Client: The target is an HD domain protein from an unclassified Caudoviricetes virus, possibly just one domain of it: MVDKIKEERYSGCNLKRGRGIMLNKEEVYKLIDQVYHSVVLVRKSHEGQLYGNKPYIYHLNQVRDSVINLEFPDTSMCPYGSEDIFYKLEMVALMHDLLEDTEVTSEKLLELGYPEDVVAAIVLVTKVEGLSYTDYLRNIVKDDLAFKVKVADTYCNLTESLKDGNIKRIRKYSMQIEKLYKLRKDAV

The starting design is a 63-residue minibinder: MKPTIDYDLLNKRGKKAYNLFLIFAKEAKDKDEAGDFLLRVARYMGFTDEEAEEIAKQYKEEN

Co-folded model of the target and the binder:
């Protein structure tokens, strides 16, 4: 059933039915455009890059879909937000390897007008020289956008490892998911 | 041949975006404003710019 959207922020994780909290139409409109522009950007920036035998956009779309479909057990560090959180998760998922793999910089993303919290999450999921992997994950789990995207990315890599029957990678990504959830629980 | 939006084939994200368009179209000042929102929604769904422009054009002409 389609209901009139009111100009109010959503709260909660999609548990409301019928009359809901009205979205700010201008905010939703801007976020939809920004997701579209992030698709255009990552297609161009990762052009020619492969994920196995597929274009890299295949992987990015998997992460984009997983991050909004996975159910996360703890939202205490990120109170119920507006509907805009889902568009921001899509942006971070699509762009999560831009700083790692391409010439795109965080300064460029800010110039393009992406939200500061989106850009900050992309920075957090980018590996930094001299930082231990455990400390890298500790920083990630403190940020709700970065945490959810990192879990979704790890889940997608696990799924592909299962298809390949690669036991070493299956163990790696299974252990990484466990570590992410342990660190997240400690940070709450 | 003509690009169309088939609601039943949309994933959950696409269905949500299309339903938002339907709500907004009821509040739009005219068909041109509603068609412009449909253009943006179609691009978000993954239609090319050319396909999204044609979808919006058909909407404006039929409504």
């Amino acid at each position: 059933m389609v209901d009139k959207i009111k100009e109010e922020r959503y709260s909660g994780c999609n548990l409301k039915r019928g009359r809901g909290i009205m979205l700010n139409k201008e905010e939703v409109y801007k976020l939809i455009d920004q997701v579209y522009h992030s698709v255009v950007l990552v297609r161009k920036s990762h052009e020619g890059q492969l994920y196995g035998n597929k274009p890299y956009i295949y992987h990015l779309n998997q992460v984009r879909d997983s991050v909004i479909n996975l159910e996360f057990p703890d939202t205490s560090m990120c109170p119920y937000g507006s509907e805009d959180i889902f568009y921001k998760l899509e942006m971070v998922a699509l762009m999560h390897d831009l700083l790692e793999d391409t010439e795109v910089t965080s300064e460029k993303l800010l110039e393009l007008g992406y939200p500061e919290d989106v850009v900050a999450a992309i920075v957090l999921v980018t590996k930094v020289e001299g930082l231990s992997y455990t400390d890298y994950l500790r920083n990630i789990v403190k940020d709700d956008l970065a945490f959810k995207v990192k879990v979704a990315d790890t889940y997608c890599n696990l799924t592909e490892s299962l298809k390949d029957g690669n036991i070493k990678r299956i163990r790696k990504y299974s252990m990484q998911i466990e570590k992410l959830y342990k660190l997240r629980k400690d940070a709450v | 041949m003509k690009p169309t939006i088939d609601y039943d084939l949309l994933n959950k994200r696409g269905k949500k975006a299309y339903n938002l368009f339907l709500i907004f179209a009821k509040e739009a000042k005219d068909k041109d404003e509603a068609g412009d929102f449909l253009l943006r929604v179609a691009r978000y769904m993954g239609f090319t710019d050319e396909e999204a422009e044609e979808i919006a054009k058909q909407y404006k002409e039929e409504n």

Where does it sit?

Consultant: On a mostly helical surface. Binder helix 1 reaches target K25, R64, D65, E83 and E90, while helix 2 lies against target Y29, I32, D33 and Y36. All structures and outcomes here come from computer prediction, so real binding may differ. Each trial mutates the best binder so far, the incumbent.

Client: Binder K26, in helix 1, has no steady target contact. Would K26E be a step backward?

Consultant: No, the prediction is more like standing still, so the incumbent stays. The pose shifts, and the glutamate touches target V2 and forms a salt bridge with K6. Repulsion from nearby target D3 may cancel the benefit.

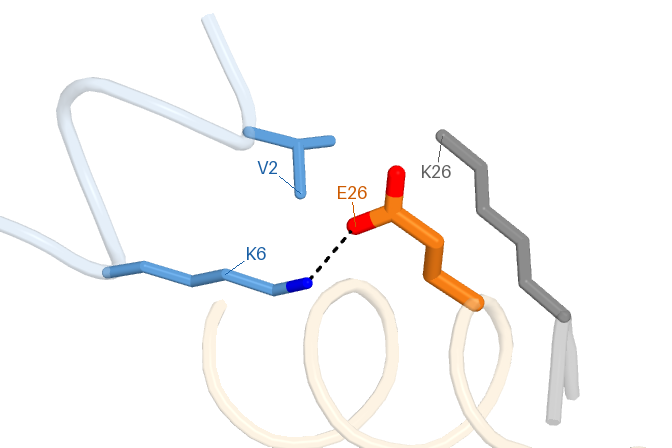
K26E beside target V2 and K6, with the old side chain gray, the new one orange and the target's residues blue. These views use one predicted model apiece and draw its polar contacts as dashes; only those that persist from model to model count as bonds in the text.

Client: Binder F37, in helix 2, packs against target Y29. So if I introduce F37L, does binding go down?

Consultant: No, predicted binding goes up, making this the incumbent. Leucine contacts both target K25 and Y29, and in the shifted pose binder L20 meets target V28 and binder V41 meets Y29. The smaller hydrophobic side chain probably lets the helices settle in better.

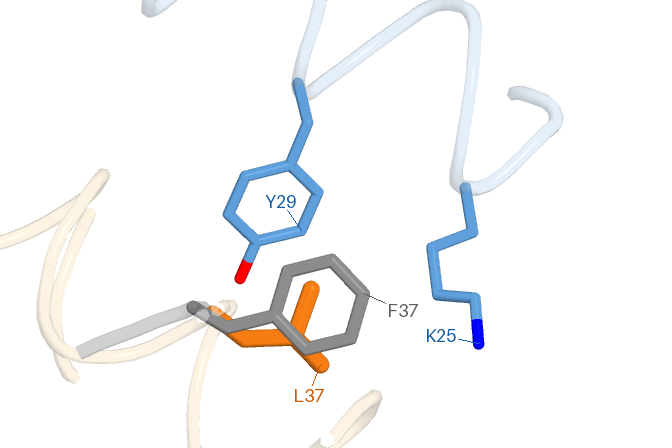
F37L with target K25 and Y29.

Client: Binder F24, in helix 1, rests on target K25, V28 and Y29. Binder R40, in helix 2, touches Y29 and pairs with target D33. How's binding affected by F24E/R40F?

Consultant: Very negatively in the prediction, which finds no reliable pose, so we discard the pair. Putting a charge against a largely nonpolar patch is a plausible cause, but the salt bridge to D33 is removed too.

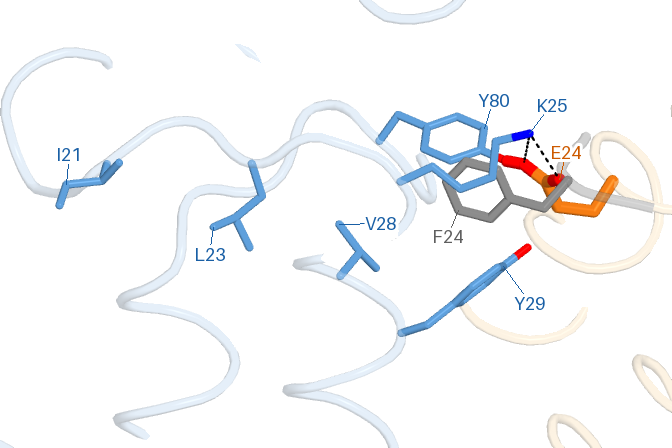
F24E among target residues including K25, V28 and Y29.

Client: Binder A17, in helix 1, makes no steady contact, and V41, in helix 2, leans on target Y29. Would A17L/V41R be a step backward?

Consultant: Yes, predicted binding worsens sharply, with no trustworthy placement, and neither mutation stays. Both enlarge small side chains, which could crowd the interface or the binder's own core.

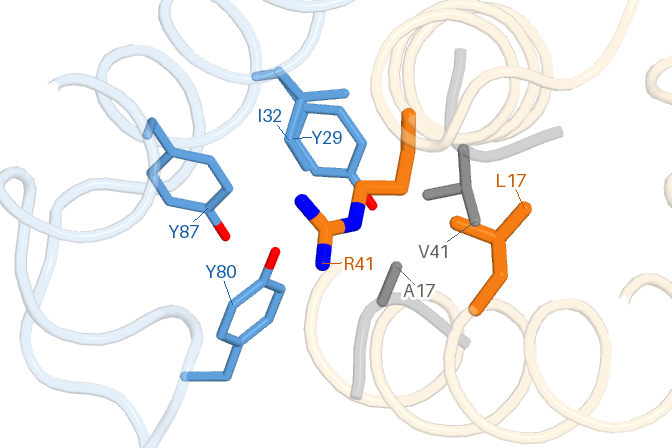
A17L/V41R laid onto the earlier pose, with target Y29, I32, Y80 and Y87.

Client: Binder F21, in helix 1, only grazes target Y29. So if I introduce F21I, does binding go down?

Consultant: Yes, it is predicted to drop steeply, and the binder has no dependable pose. So faint a contact doesn't explain that. The ring may support the binder's own packing, so we keep it.

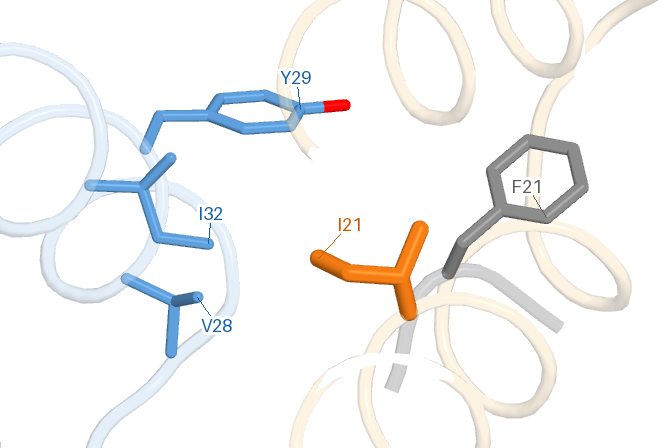
F21I near target V28, Y29 and I32.

Client: Binder K26 still has no steady partner, and R40 still contacts target Y29 and D33. How's binding affected by K26E/R40I?

Consultant: Positively, by the prediction, and both enter the incumbent. The pose shifts, with binder E26 again touching target V2 and pairing with K6, near D3. Isoleucine trades the salt bridge for packing on target Y29, I32 and D33, which may suit this partly nonpolar spot. K26E was neutral alone, but that was before F37L, so the credit stays shared.

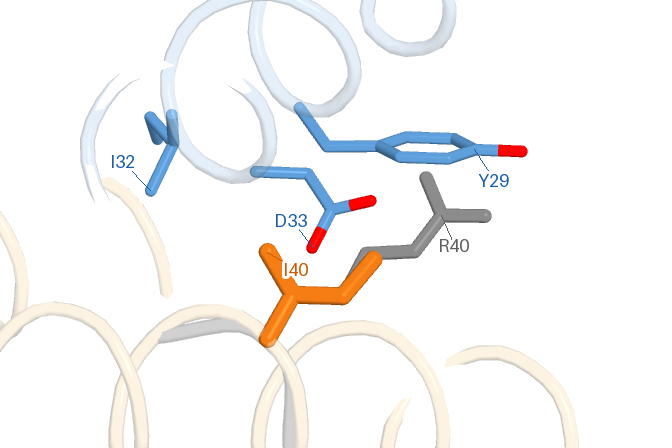
R40I with target Y29, I32 and D33, the old binder laid onto the new pose.

Client: Binder L20, in helix 1, now packs against target E83 and Y87, and I40 against Y29, I32 and D33. Would L20R/I40R be a step backward?

Consultant: No, a predicted step forward, and our new incumbent. Binder R20 forms a salt bridge with target E83 and a hydrogen bond to the L23 backbone, while R40 regains its bridge to D33. Arginine plausibly suits both positions because each faces an acid. Elsewhere, binder K12 moves its hydrogen bond from target N69 to the I68 backbone, and binder R13 gives up target E90 and gains F86.

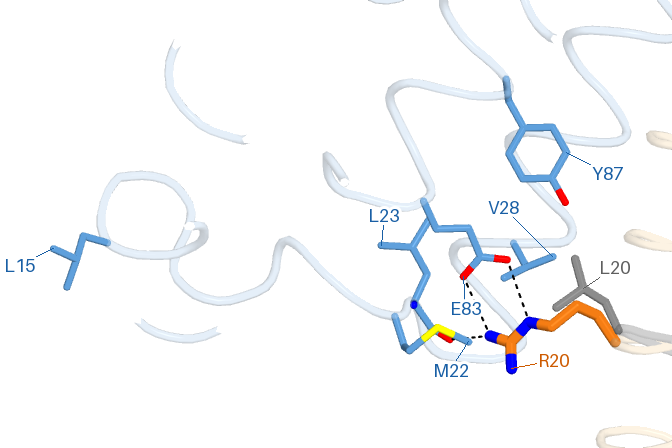
L20R with target residues including M22, L23, E83 and Y87.

Client: Binder R13, in helix 1, pairs with target D65 and packs on I68, F86 and the like-charged R64. Binder L37 touches target K25 and Y29. So if I introduce R13D/L37M, does binding go down?

Consultant: Yes, predicted binding falls a long way, leaving no convincing pose, so the incumbent stands. Aspartate could be repelled by target D65 and E90, though the longer methionine may also fit poorly.

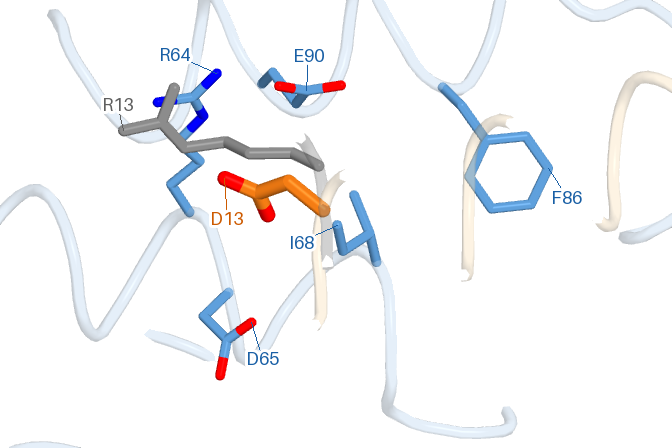
R13D with target R64, D65, I68, F86 and E90.

Client: Binder K12, in helix 1, hydrogen-bonds to the target I68 backbone, and F21 still just brushes target Y29. How's binding affected by K12Q/F21M?

Consultant: The predicted effect is strongly negative, and we drop both. Glutamine loses that bond and scarcely reaches target N69, while methionine has no steady contact. Since F21I was harmful alone, losing the ring is a reasonable suspect, though K12Q may contribute.

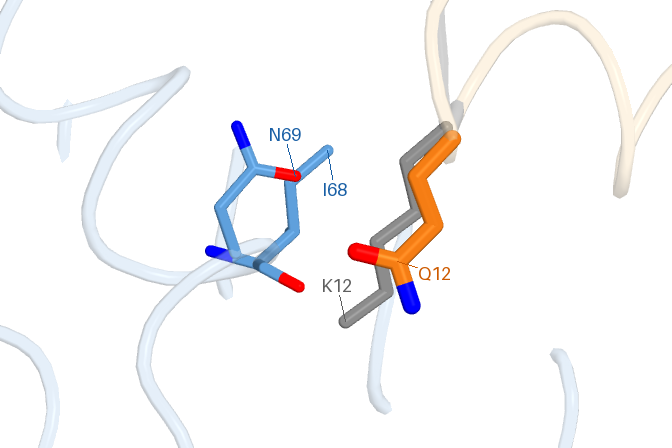
K12Q with target I68 and N69, the old binder laid onto the new pose.

Client: Binder L9, in a loop, has no steady contact, while L37 sits on target K25 and Y29. Would L9E/L37Y be a step backward?

Consultant: Yes, a large one in the model, so neither is kept. The glutamate finds no partner. Tyrosine holds target Y29 but loses K25, and binder V41 comes off Y29. A ring at 37 may be too bulky, as F37L suggested, but L9E isn't tested separately.

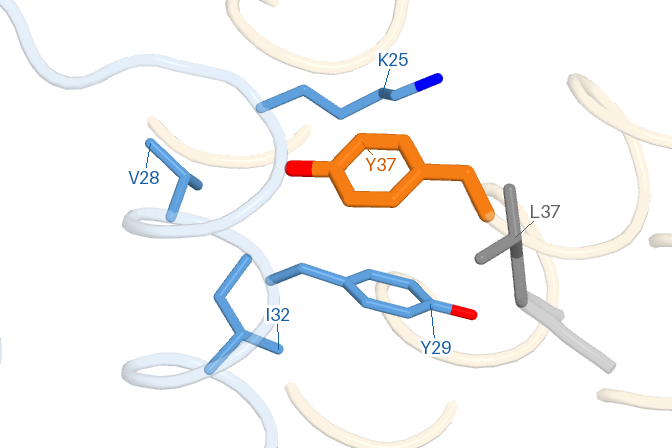
L37Y with target K25, V28, Y29 and I32.

Client: Binder F24 now covers target N24, K25, V28 and Y29, with L37 also on K25 and Y29. So if I introduce F24R/L37H, does binding go down?

Consultant: Yes, it is expected to drop heavily, and the incumbent stays. Arginine leaves the patch to pair with target E83, and histidine keeps only Y29. The pose shifts, taking binder R13 and K16 off target F86. The new salt bridge apparently cannot replace the hydrophobic packing.

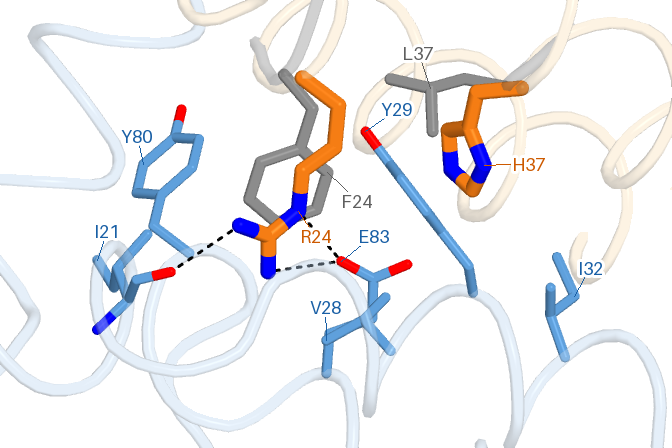
F24R/L37H with target residues including V28, Y29 and E83, the old binder laid onto the new pose.

Client: From those same F24 contacts, and with binder R40 on target Y29 and D33, how's binding affected by F24Y/R40S?

Consultant: Very negatively, the model says, so both are set aside. Tyrosine retains target K25 and Y29 but loses N24 and V28. Serine touches Y29 and hydrogen-bonds to D33, without a salt bridge. The pose shifts and helix 1 again loses target F86. Either the added hydroxyl at 24 or the short side chain at 40 could be responsible.

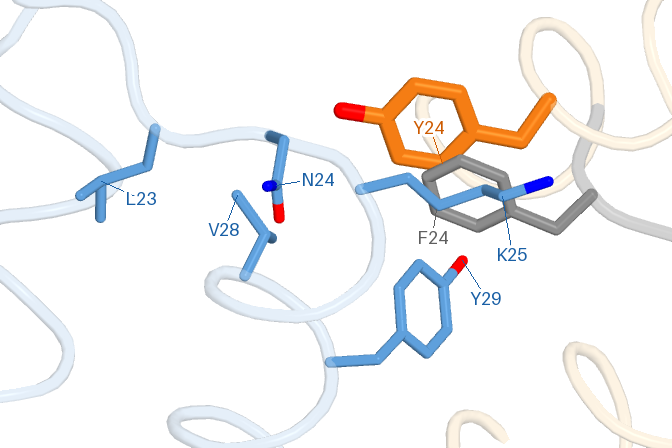
F24Y with target L23, N24, K25, V28 and Y29.

Client: Binder R13 pairs with target D65 and touches R64, I68 and F86. Binder K16, also in helix 1, pairs with target E83 and touches F86. Would R13A/K16F be a step backward?

Consultant: No, the prediction is a step forward, and this becomes the incumbent. Alanine packs on target I68 and F86, phenylalanine on E83 and F86, and binder K12 now packs on I68 too. Nonpolar contact and relief from repulsion by target R64 may together outweigh the lost salt bridges. So losing arginine alone probably doesn't explain the R13D/L37M result.

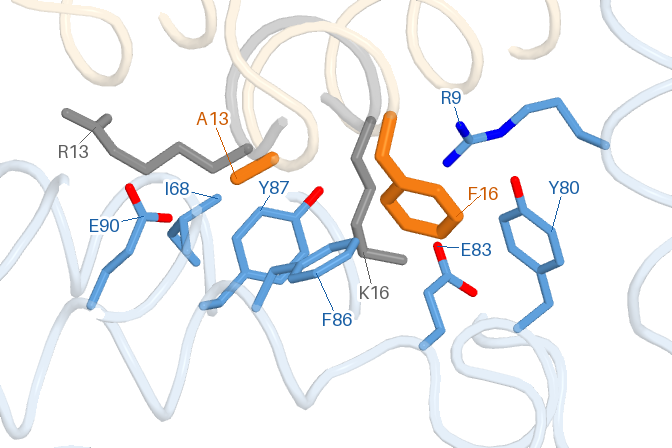
R13A/K16F with target residues including I68, E83 and F86, the old binder laid onto the new pose.

Client: Binder N19, in helix 1, rests against target I5. So if I introduce N19D, does binding go down?

Consultant: No, predicted binding holds steady, and we keep N19. Aspartate retains target I5, pairs with R9 and hydrogen-bonds to Y10, while binder Y7 also reaches R9. These additions may only repay the cost of pulling charges out of water.

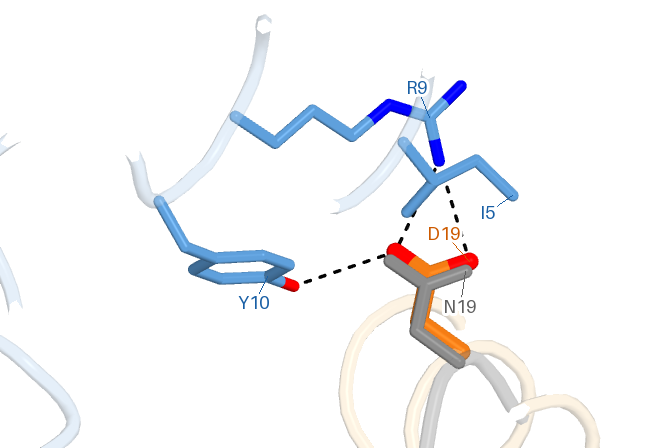
N19D with target I5, R9 and Y10.

Client: Binder E26 pairs with target K6, near D3. Binder Y44, in helix 2, packs on target I32, V35, Y87 and E90, hydrogen-bonds to E90 and makes a backbone hydrogen bond with R64. How's binding affected by E26W/Y44N?

Consultant: Severely for the worse in the prediction, with no credible pose, so the incumbent remains. Asparagine is probably too small and polar to fill the tyrosine's pocket, although E26W also removes a salt bridge.

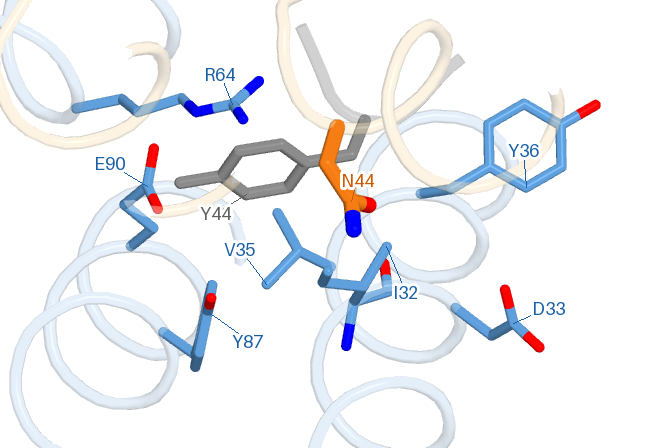
Y44N laid onto the earlier pose, with target residues including I32, V35, Y87 and E90.

Client: Binder F16 lies on target E83 and F86. Binder R43, in helix 2, pairs with target D33 and packs on Y36. Would F16W/R43Y be a step backward?

Consultant: Yes, predicted binding worsens greatly, and neither is adopted. Tryptophan adds target C78, P79 and Y80, but tyrosine abandons D33 and Y36 and hardly reaches R64. The pose shifts, and binder D49, in helix 3, loses its hydrogen bond to target Y36. The wider contact at one spot seems not to make up for losses at another.

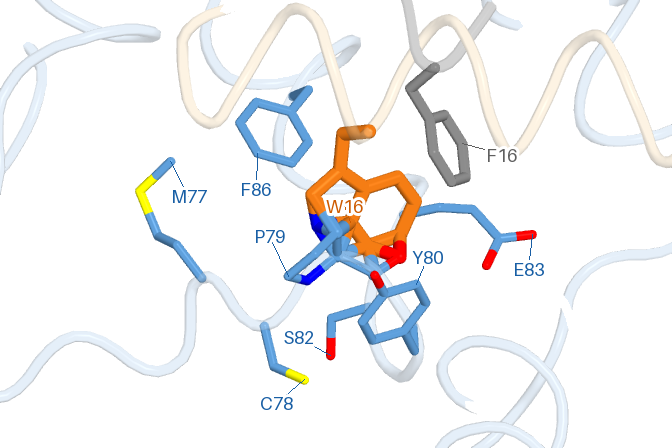
F16W with target residues including C78, P79, Y80, E83 and F86.

Client: Which design comes out best overall?

Consultant: The incumbent carrying R13A/K16F/L20R/K26E/F37L, with R40 restored. It is predicted to bind far better than the start, through a confidently modelled interface.

Its sequence is: MKPTIDYDLLNKAGKFAYNRFLIFAEEAKDKDEAGDLLLRVARYMGFTDEEAEEIAKQYKEEN

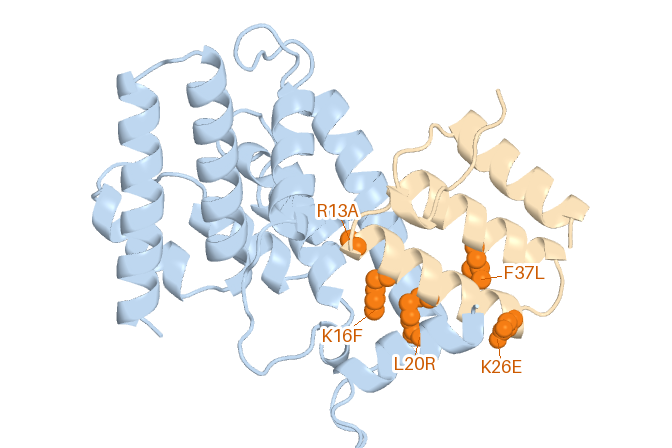
The final complex, target pale blue and binder pale orange, with side chains that differ from the start as orange spheres.

Client: So what does this target want from a binder?

Consultant: The predictions favor a hydrophobic center: binder F24, L37 and V41 around target Y29, and Y44 against target I32, V35 and Y87, its hydroxyl by E90. Binder F21 should stay despite its minimal contact. Near target I68 and F86, they favor small A13 together with aromatic F16. Around that center, they favor binder R20 facing target E83, and R40 and R43 facing D33, although isoleucine at 40 also features in an improvement. Binder E26 pairs with target K6, without a demonstrated benefit of its own.

They disfavor charge at binder 24, rings at 37, an acid at 13, enlarging 17 and 41, and shrinking 44, though most of these warnings rest on paired mutations. An extra salt bridge alone is no assurance of better predicted binding.